The target is the large ribosomal subunit protein uL10 from Yersinia pestis bv. Antiqua. The binding site runs along its C-terminal helices and extends onto neighbouring loops and strands.

Target sequence: MALNLQGKQAIVAEVKEVAKGALSAVVADSRGVTVDKMTELRRAGREAGVHMQVVRNTLLRRIVEGTPFECLKDTFVGPTLIAFSAEHPGAAARLFKAFAKDNAKFEVKAAAFEGELIPAAQIDRLATLPTYEEAIARLMGTMKEAAAGKLVRTLAALRDQKEAA

The starting design is a 91-residue minibinder with three helices: DNNNPMSEKAKKQLRAVRQLVKDAFKEALEHVKKDPELFQFVEDLKKQVDKHFDKLEKAKGDKEFAKEINALLANIEKNEKKYDKIVARKQ

Modelled complex:
């Protein structure tokens, strides 16, 4: 009993510290997913800066109190896997969405970002958010092909046409 | 202050893209310096793009940055349509 209370308090403190540094959170039901698949998910999570943990719902309600993730409290029904994104706010959403596609028993339930609850049906709002690097690469591609590059090549051709006349 | 500031690596990448775009506008202005309408078009676009880059460098997180990227890309598409009209009148 005393070890259980101290263990629960340690879990709450640990996960609350992770939540402090997190940009977003995603919750899922992982019932029926094999240990091998969960190991793959946890490995992919570590590489993506995603901390994930199965936590009892009574502890999760304490953990999210007073944080931007409090909006998730009513989603804590049944077994809960919670994932926190530390570096890019879309990381956990992308990871869990991709995993759910390949693992039918894995169900994304909701996410929280900037204090807003995002229902599972709208998970793409978070999952498609680009990283800074992805957004910059997209901009570079557009500038080389569509705007600056196209304008320069076409304007040069128009100038040459006028001069030949 | 910032929810998720750019890394120094990402800042360097953004500045590199900004310089590439600046060089492209410099070249474009040379090509059109004798056509006042085209010169003004390219100058105006350069100013708009520069304002977008100022906002991108000041963005406080991934969401604000992504929104400004989308605004810049939409502005490019709009100006491509204006460009097509100018070219059509000159042919």
């Amino acid at each position: 009993m005393a070890l259980n209370l101290q263990g629960k308090q340690a879990i709450v403190a640990e996960v609350k510290e992770v939540a402090k540094g997190a940009l977003s959170a995603v919750v899922a039901d992982s019932r029926g997913v094999t240990v091998d698949k969960m190991t793959e998910l946890r490995r992919a999570g570590r590489e993506a800066g995603v901390h994930m943990q199965v936590v009892r719902n009574t502890l999760l309600r304490r953990i999210v109190e007073g944080t931007p993730f409090e909006c998730l409290k009513d989603t804590f029904v049944g077994p809960t896997l919670i994932a926190f994104s530390a570096e890019h706010p879309g990381a956990a959403a992308r990871l869990f969405k991709a995993f759910a596609k390949d693992n039918a028993k894995f169900e994304v339930k909701a996410a929280a970002f900037e204090g807003e609850l995002i229902p599972a049906a709208q998970i793409d709002r978070l999952a498609t958010l680009p990283t800074y690097e992805e957004a910059i690469a997209r901009l570079m591609g557009t500038m080389k092909e569509a705007a600056a590059g196209k304008l320069v090549r076409t304007l040069a051709a128009l100038r040459d046409q006028k001069e030949a006349a | 202050d910032n929810n998720n500031p750019m890394s120094e690596k990402a800042k360097k990448q953004l500045r590199a893209v900004r310089q590439l775009v600046k060089d492209a506008f410099k070249e474009a202005l040379e090509h059109v310096k004798k056509d006042p309408e085209l010169f003004q078009f390219v100058e105006d676009l350069k100013k708009q793009v520069d304002k977008h880059f100022d906002k991108l460098e000041k963005a406080k997180g991934d969401k604000e940055f992504a929104k400004e990227i989308n605004a810049l890309l939409a502005n490019i598409e709009k100006n491509e349509k204006k460009y097509d009209k100018i070219v059509a009148r000159k042919q």

Every structure and every effect on binding here is computed, so each is an informed guess rather than a measurement.

## Q13Y, V21W, H31L and L73Y

In the starting binder's first helix, Q13, V21 and H31 touch target I136, M143 and A156, respectively. L73, in the third, meets target R138 and T142. Where does a variant with all four mutations land relative to the start?

Prediction: Below it. Y13, W21 and Y73 add contacts and L31 moves to target V152 and R159, but binder L72 and I76 lose target L139 and M143. The bulky rings may displace existing packing.

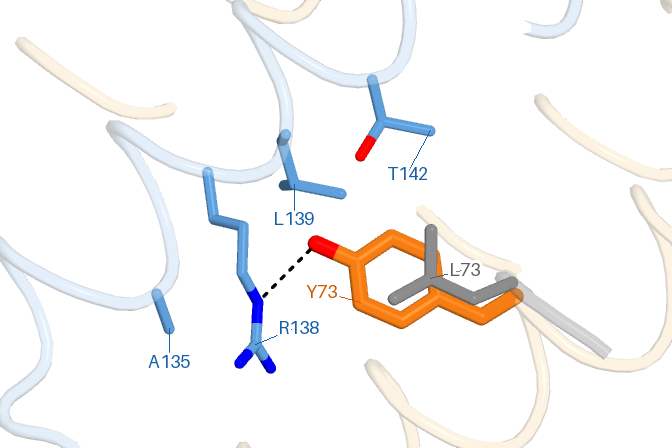
L73Y beside target A135, R138, L139 and T142, with the old side chain gray, the new one orange and target residues blue. The close-ups each come from a single predicted structure, whose polar contacts are dashed; only those that persist from model to model count as bonds in the text.

## R15K, K63E, A66K and N70D

Binder R15, in the first helix, has no regular partner. In the third, K63 touches target F113 and forms a salt bridge with E114, A66 meets target P130, and N70 hydrogen-bonds to target R138. Do these mutations help, hurt or do nothing?

Prediction: They hurt. The binder sits differently, with E63 and D70 disengaged and K66 against target L155. Reversing the charge opposite target E114 plausibly contributes.

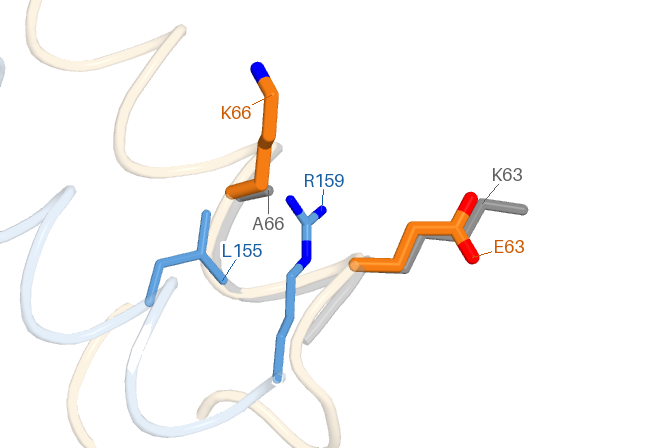
A66K and K63E with target L155 and R159, the old binder overlaid on the new pose.

## L73I

Binder L73 rests against target R138 and T142. What happens to binding when it becomes isoleucine?

Prediction: Binding probably stays level, and the start stands. I73 keeps both partners and adds target L139, but the binder shifts and its V17 and F53 lose that residue. Gains and losses may cancel.

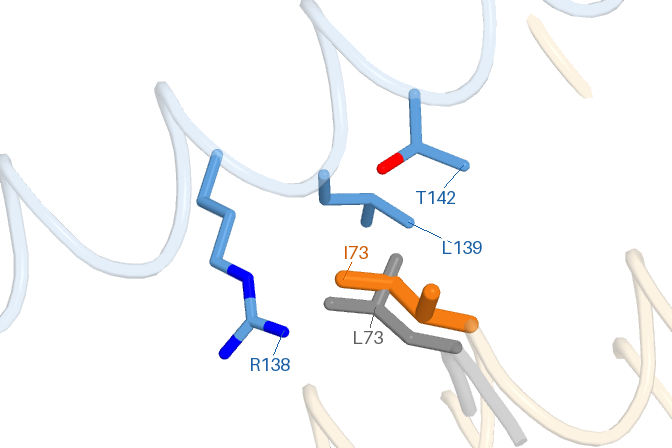
L73I with target R138, L139 and T142.

## M6I, H31Q, A66V and N70E

M6, in the binder's opening loop, leans on target Y132, while H31, A66 and N70 meet target A156, P130 and R138. Where does this variant land?

Prediction: Far below the start. The binder cannot be placed reliably, so there are no contacts to explain the drop.

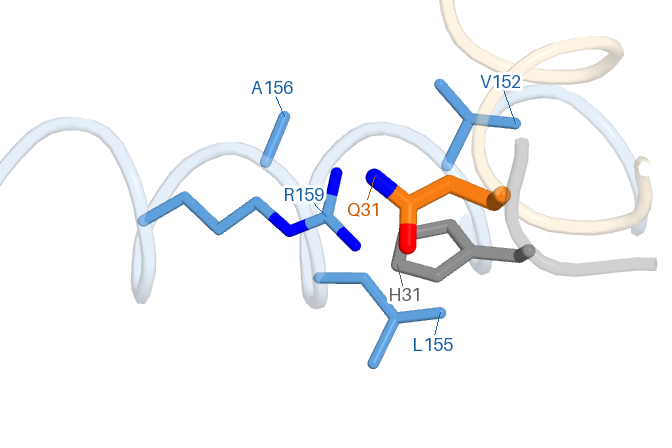
H31Q with target V152, L155, A156 and R159.

## F41V

F41, in the binder's second helix, makes no consistent contact with the target. Is the smaller valine helpful, harmful or neutral?

Prediction: Slightly helpful, and F41V is carried forward. V41 also lacks a target partner, and binder Y83 loses its packing against target T154. The contacts do not explain the gain.

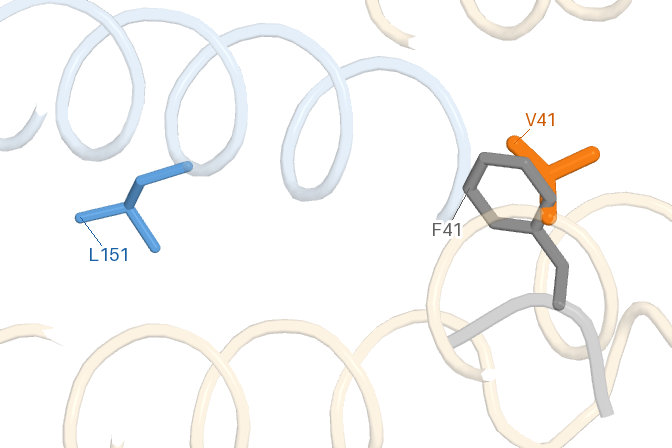
F41V with target L151.

## Q13R, L14V and H31N

In the first helix, binder Q13 and L14 both lie against target I136, while H31 now has no regular partner. What happens to binding with these mutations?

Prediction: Binding probably deteriorates sharply. No dependable arrangement of the complex emerges. A new charge and a shorter side chain may spoil the cover over hydrophobic target I136, though neither is tested alone.

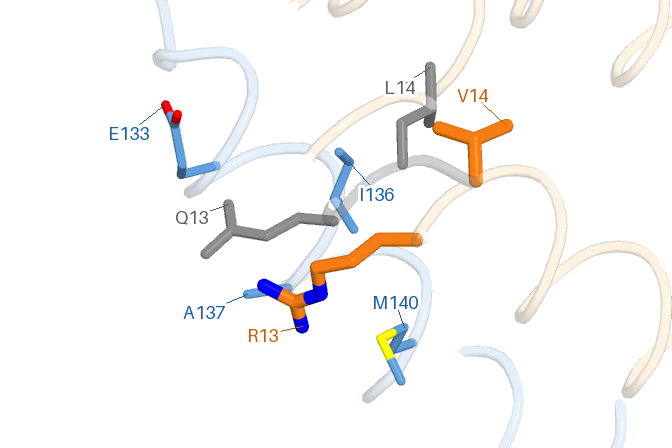
Q13R and L14V with target E133, I136, A137 and M140.

## D1S, D62E, L73I and N75D

The binder's terminal D1 grazes target E114. In the third helix, D62 touches target P89, L129 and Y132 and hydrogen-bonds to H88, L73 meets target R138, L139 and T142, and N75 has no partner. Where does this variant land relative to the best design so far?

Prediction: Above it, and all four mutations stay. E62 loses the bond to target H88 but keeps its packing and its backbone bond to target Y132. The other positions keep the same partners. Removing an acidic side chain near target E114 may ease repulsion, but no single mutation can take the credit.

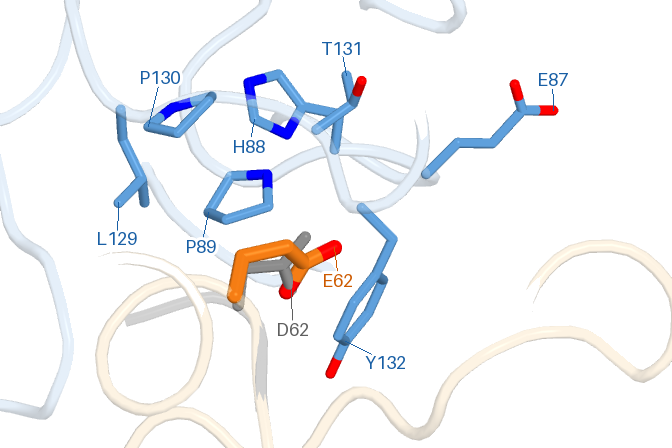
D62E with target H88, P89, L129, Y132 and their neighbours.

## P5W, M6L and H31M

In the binder's opening loop, P5 brushes target Y132 and M6 rests on it. H31 only skims target L155 and L158. Does this trio help, hurt or change nothing?

Prediction: It hurts badly, leaving the binder's placement uncertain. Disturbing the loop around target Y132 is a possible cause, as in the variant containing M6I, but both variants also replace H31.

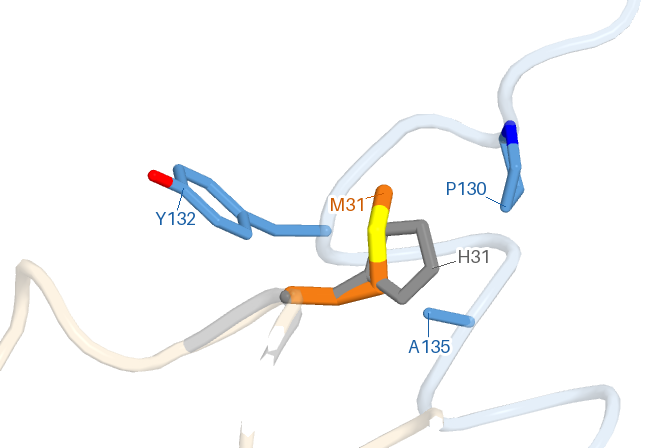
H31M with target P130, Y132 and A135, the old binder overlaid on the new pose.

## Y83F

Binder Y83, late in the third helix, hydrogen-bonds to target T154. What happens to binding when its hydroxyl goes?

Prediction: Binding probably holds steady, and the mutation is set aside. F83 settles against target L151, T154 and L155, a largely hydrophobic patch suited to its ring. Losing the hydrogen bond, and a salt bridge from binder D84 to target R153, may offset this.

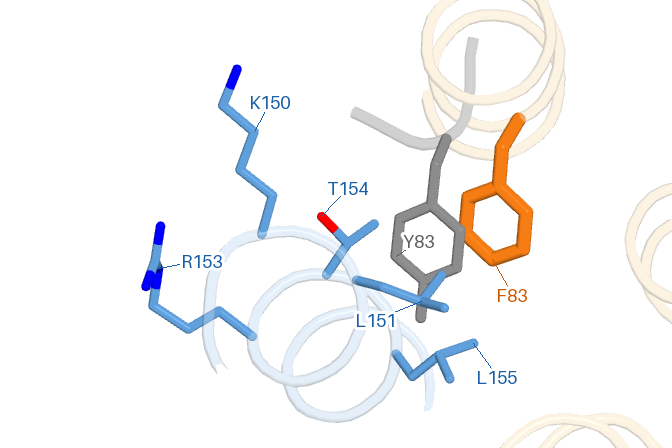
Y83F with target K150, L151, R153, T154 and L155.

## K46E

K46, in the binder's second helix, lies off the interface. Where does reversing its charge leave the design?

Prediction: On par with the best design so far, which stands. E46 does not reach the target either. Elsewhere, binder L20 and A24 gain contacts while F53, N70 and D84 lose some, perhaps an even trade.

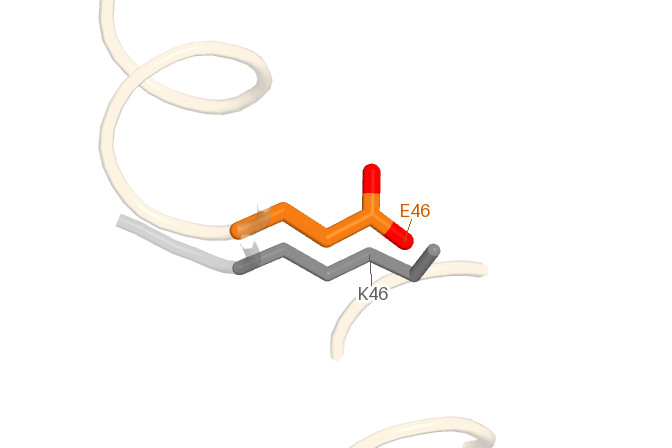
K46E, with no target residue near enough to draw.

## K46E, I69S and Y83F

Binder K46 has no target partner, Y83 bonds to target T154, and I69, in the third helix, touches target A135 and L139. Are these mutations together helpful, harmful or neutral?

Prediction: Helpful, and all three are carried forward. S69 retains only target L139, and F83 again meets target L151, T154 and L155. Binder V17 gains target L139 and M143, and binder L20 also reaches M143.

Since the other mutations are neutral singly, I69S seems to matter, alone or in combination with them. Its smaller side chain may let the first helix settle closer.

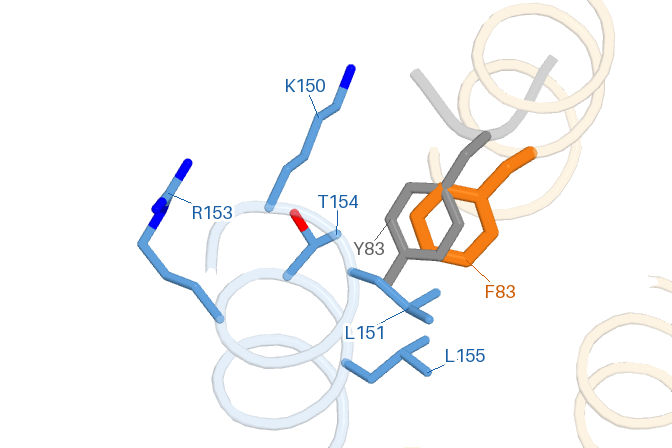
Y83F in the combined variant, with target K150, L151, R153, T154 and L155.

## N2Y

Near the binder's N-terminus, N2 lies against target F113 and E114. What happens to binding with tyrosine here?

Prediction: Binding probably stays about the same, so N2 remains. Y2 adds target L23, but binder N4 loses its hydrogen bond to the backbone of target E87, which may cancel any benefit.

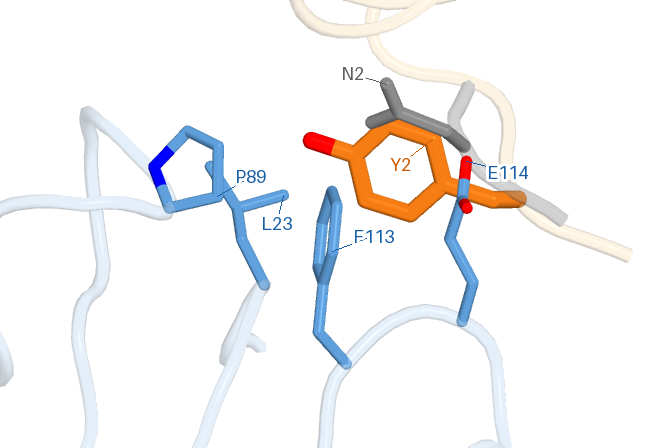
N2Y with target L23, P89, F113 and E114.

## P5F

Binder P5 makes only glancing contact with target Y132. Where does a variant with phenylalanine in this loop land?

Prediction: Level with the best design so far, so P5 stays. The ring likewise only grazes target Y132. Binder N3 picks up target L23 and nearby backbone bonds as N4 lets go of target L23 and E87, suggesting that the loop simply trades contacts.

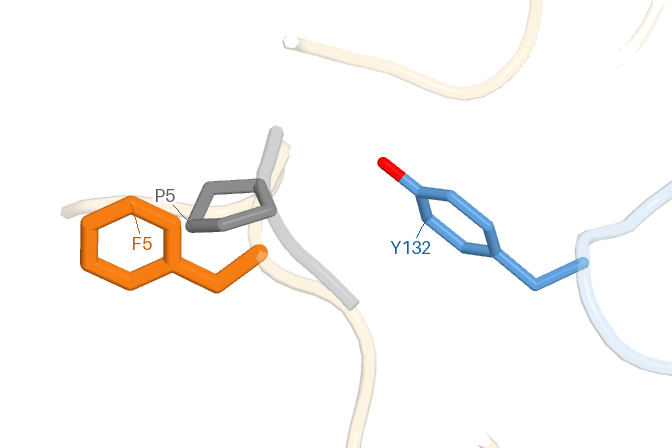
P5F with target Y132.

## S1H, N4Y and F65W

Binder S1 brushes target E114, and N4 touches target L23 and hydrogen-bonds with E87 and Y132. F65, in the third helix, nestles against target Y132, A135 and I136. Does enlarging all three help, hurt or do nothing?

Prediction: It hurts greatly, and no trustworthy pose remains. The larger rings may crowd the space around target Y132, but their effects cannot be separated.

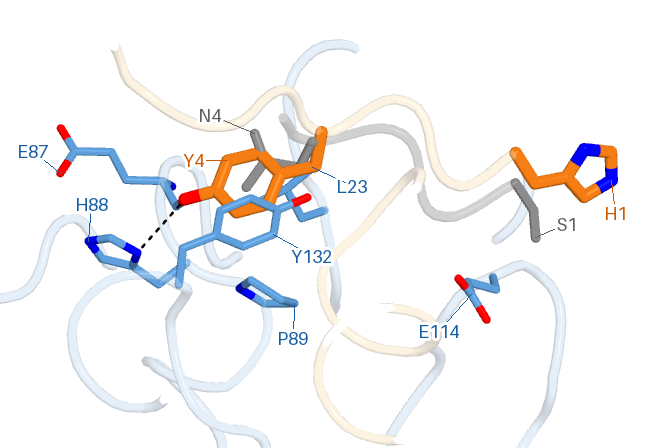
N4Y and S1H with target L23, E87, H88, P89, E114 and Y132.

## What the target wants

The best design overall is the K46E, I69S and Y83F variant, which also inherits D1S, F41V, D62E, L73I and N75D. It is predicted to be far better than the start.

Final sequence: SNNNPMSEKAKKQLRAVRQLVKDAFKEALEHVKKDPELFQVVEDLEKQVDKHFDKLEKAKGEKEFAKESNALIADIEKNEKKFDKIVARKQ

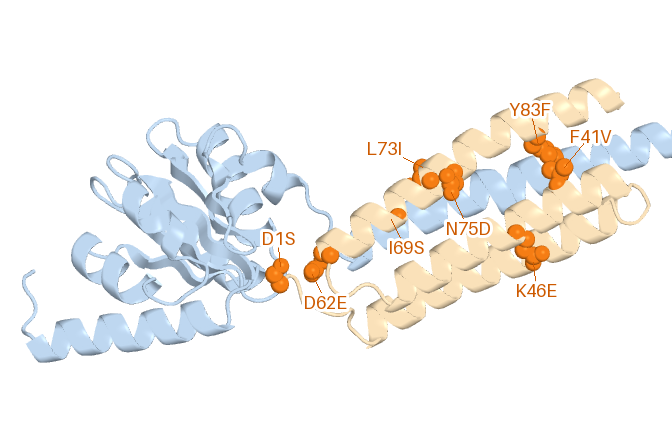
The final complex, with the target pale blue, the binder pale orange and side chains that differ from the start as orange spheres.

The predictions favor a hydrophobic face along the target's helices. Binder L14, V17, L20, V21, L72, I73 and I76 cover target I136, L139, M140 and M143, while F25, A28, V32 and F83 cover target L151 and L155. Moderate aliphatic side chains suit the centre, and a small serine at binder position 69 does well alongside E46 and F83.

At one end, binder N4, M6, E62 and F65 surround target Y132 with hydrogen bonds and close packing. At the edges, the predictions favor complementary polar partners: binder K63 with target E114, N70 with target R138, E80 and D84 with target K150, and D35 with target K162.

They disfavor adding several bulky rings at once, or combinations that disturb the binder's M6, Q13 and L14, or K63, A66 and N70. Every variant replacing binder H31 also fares worse, so histidine is the cautious choice there. Because all these losses come from grouped mutations, they mark regions to treat with care without proving any one residue essential.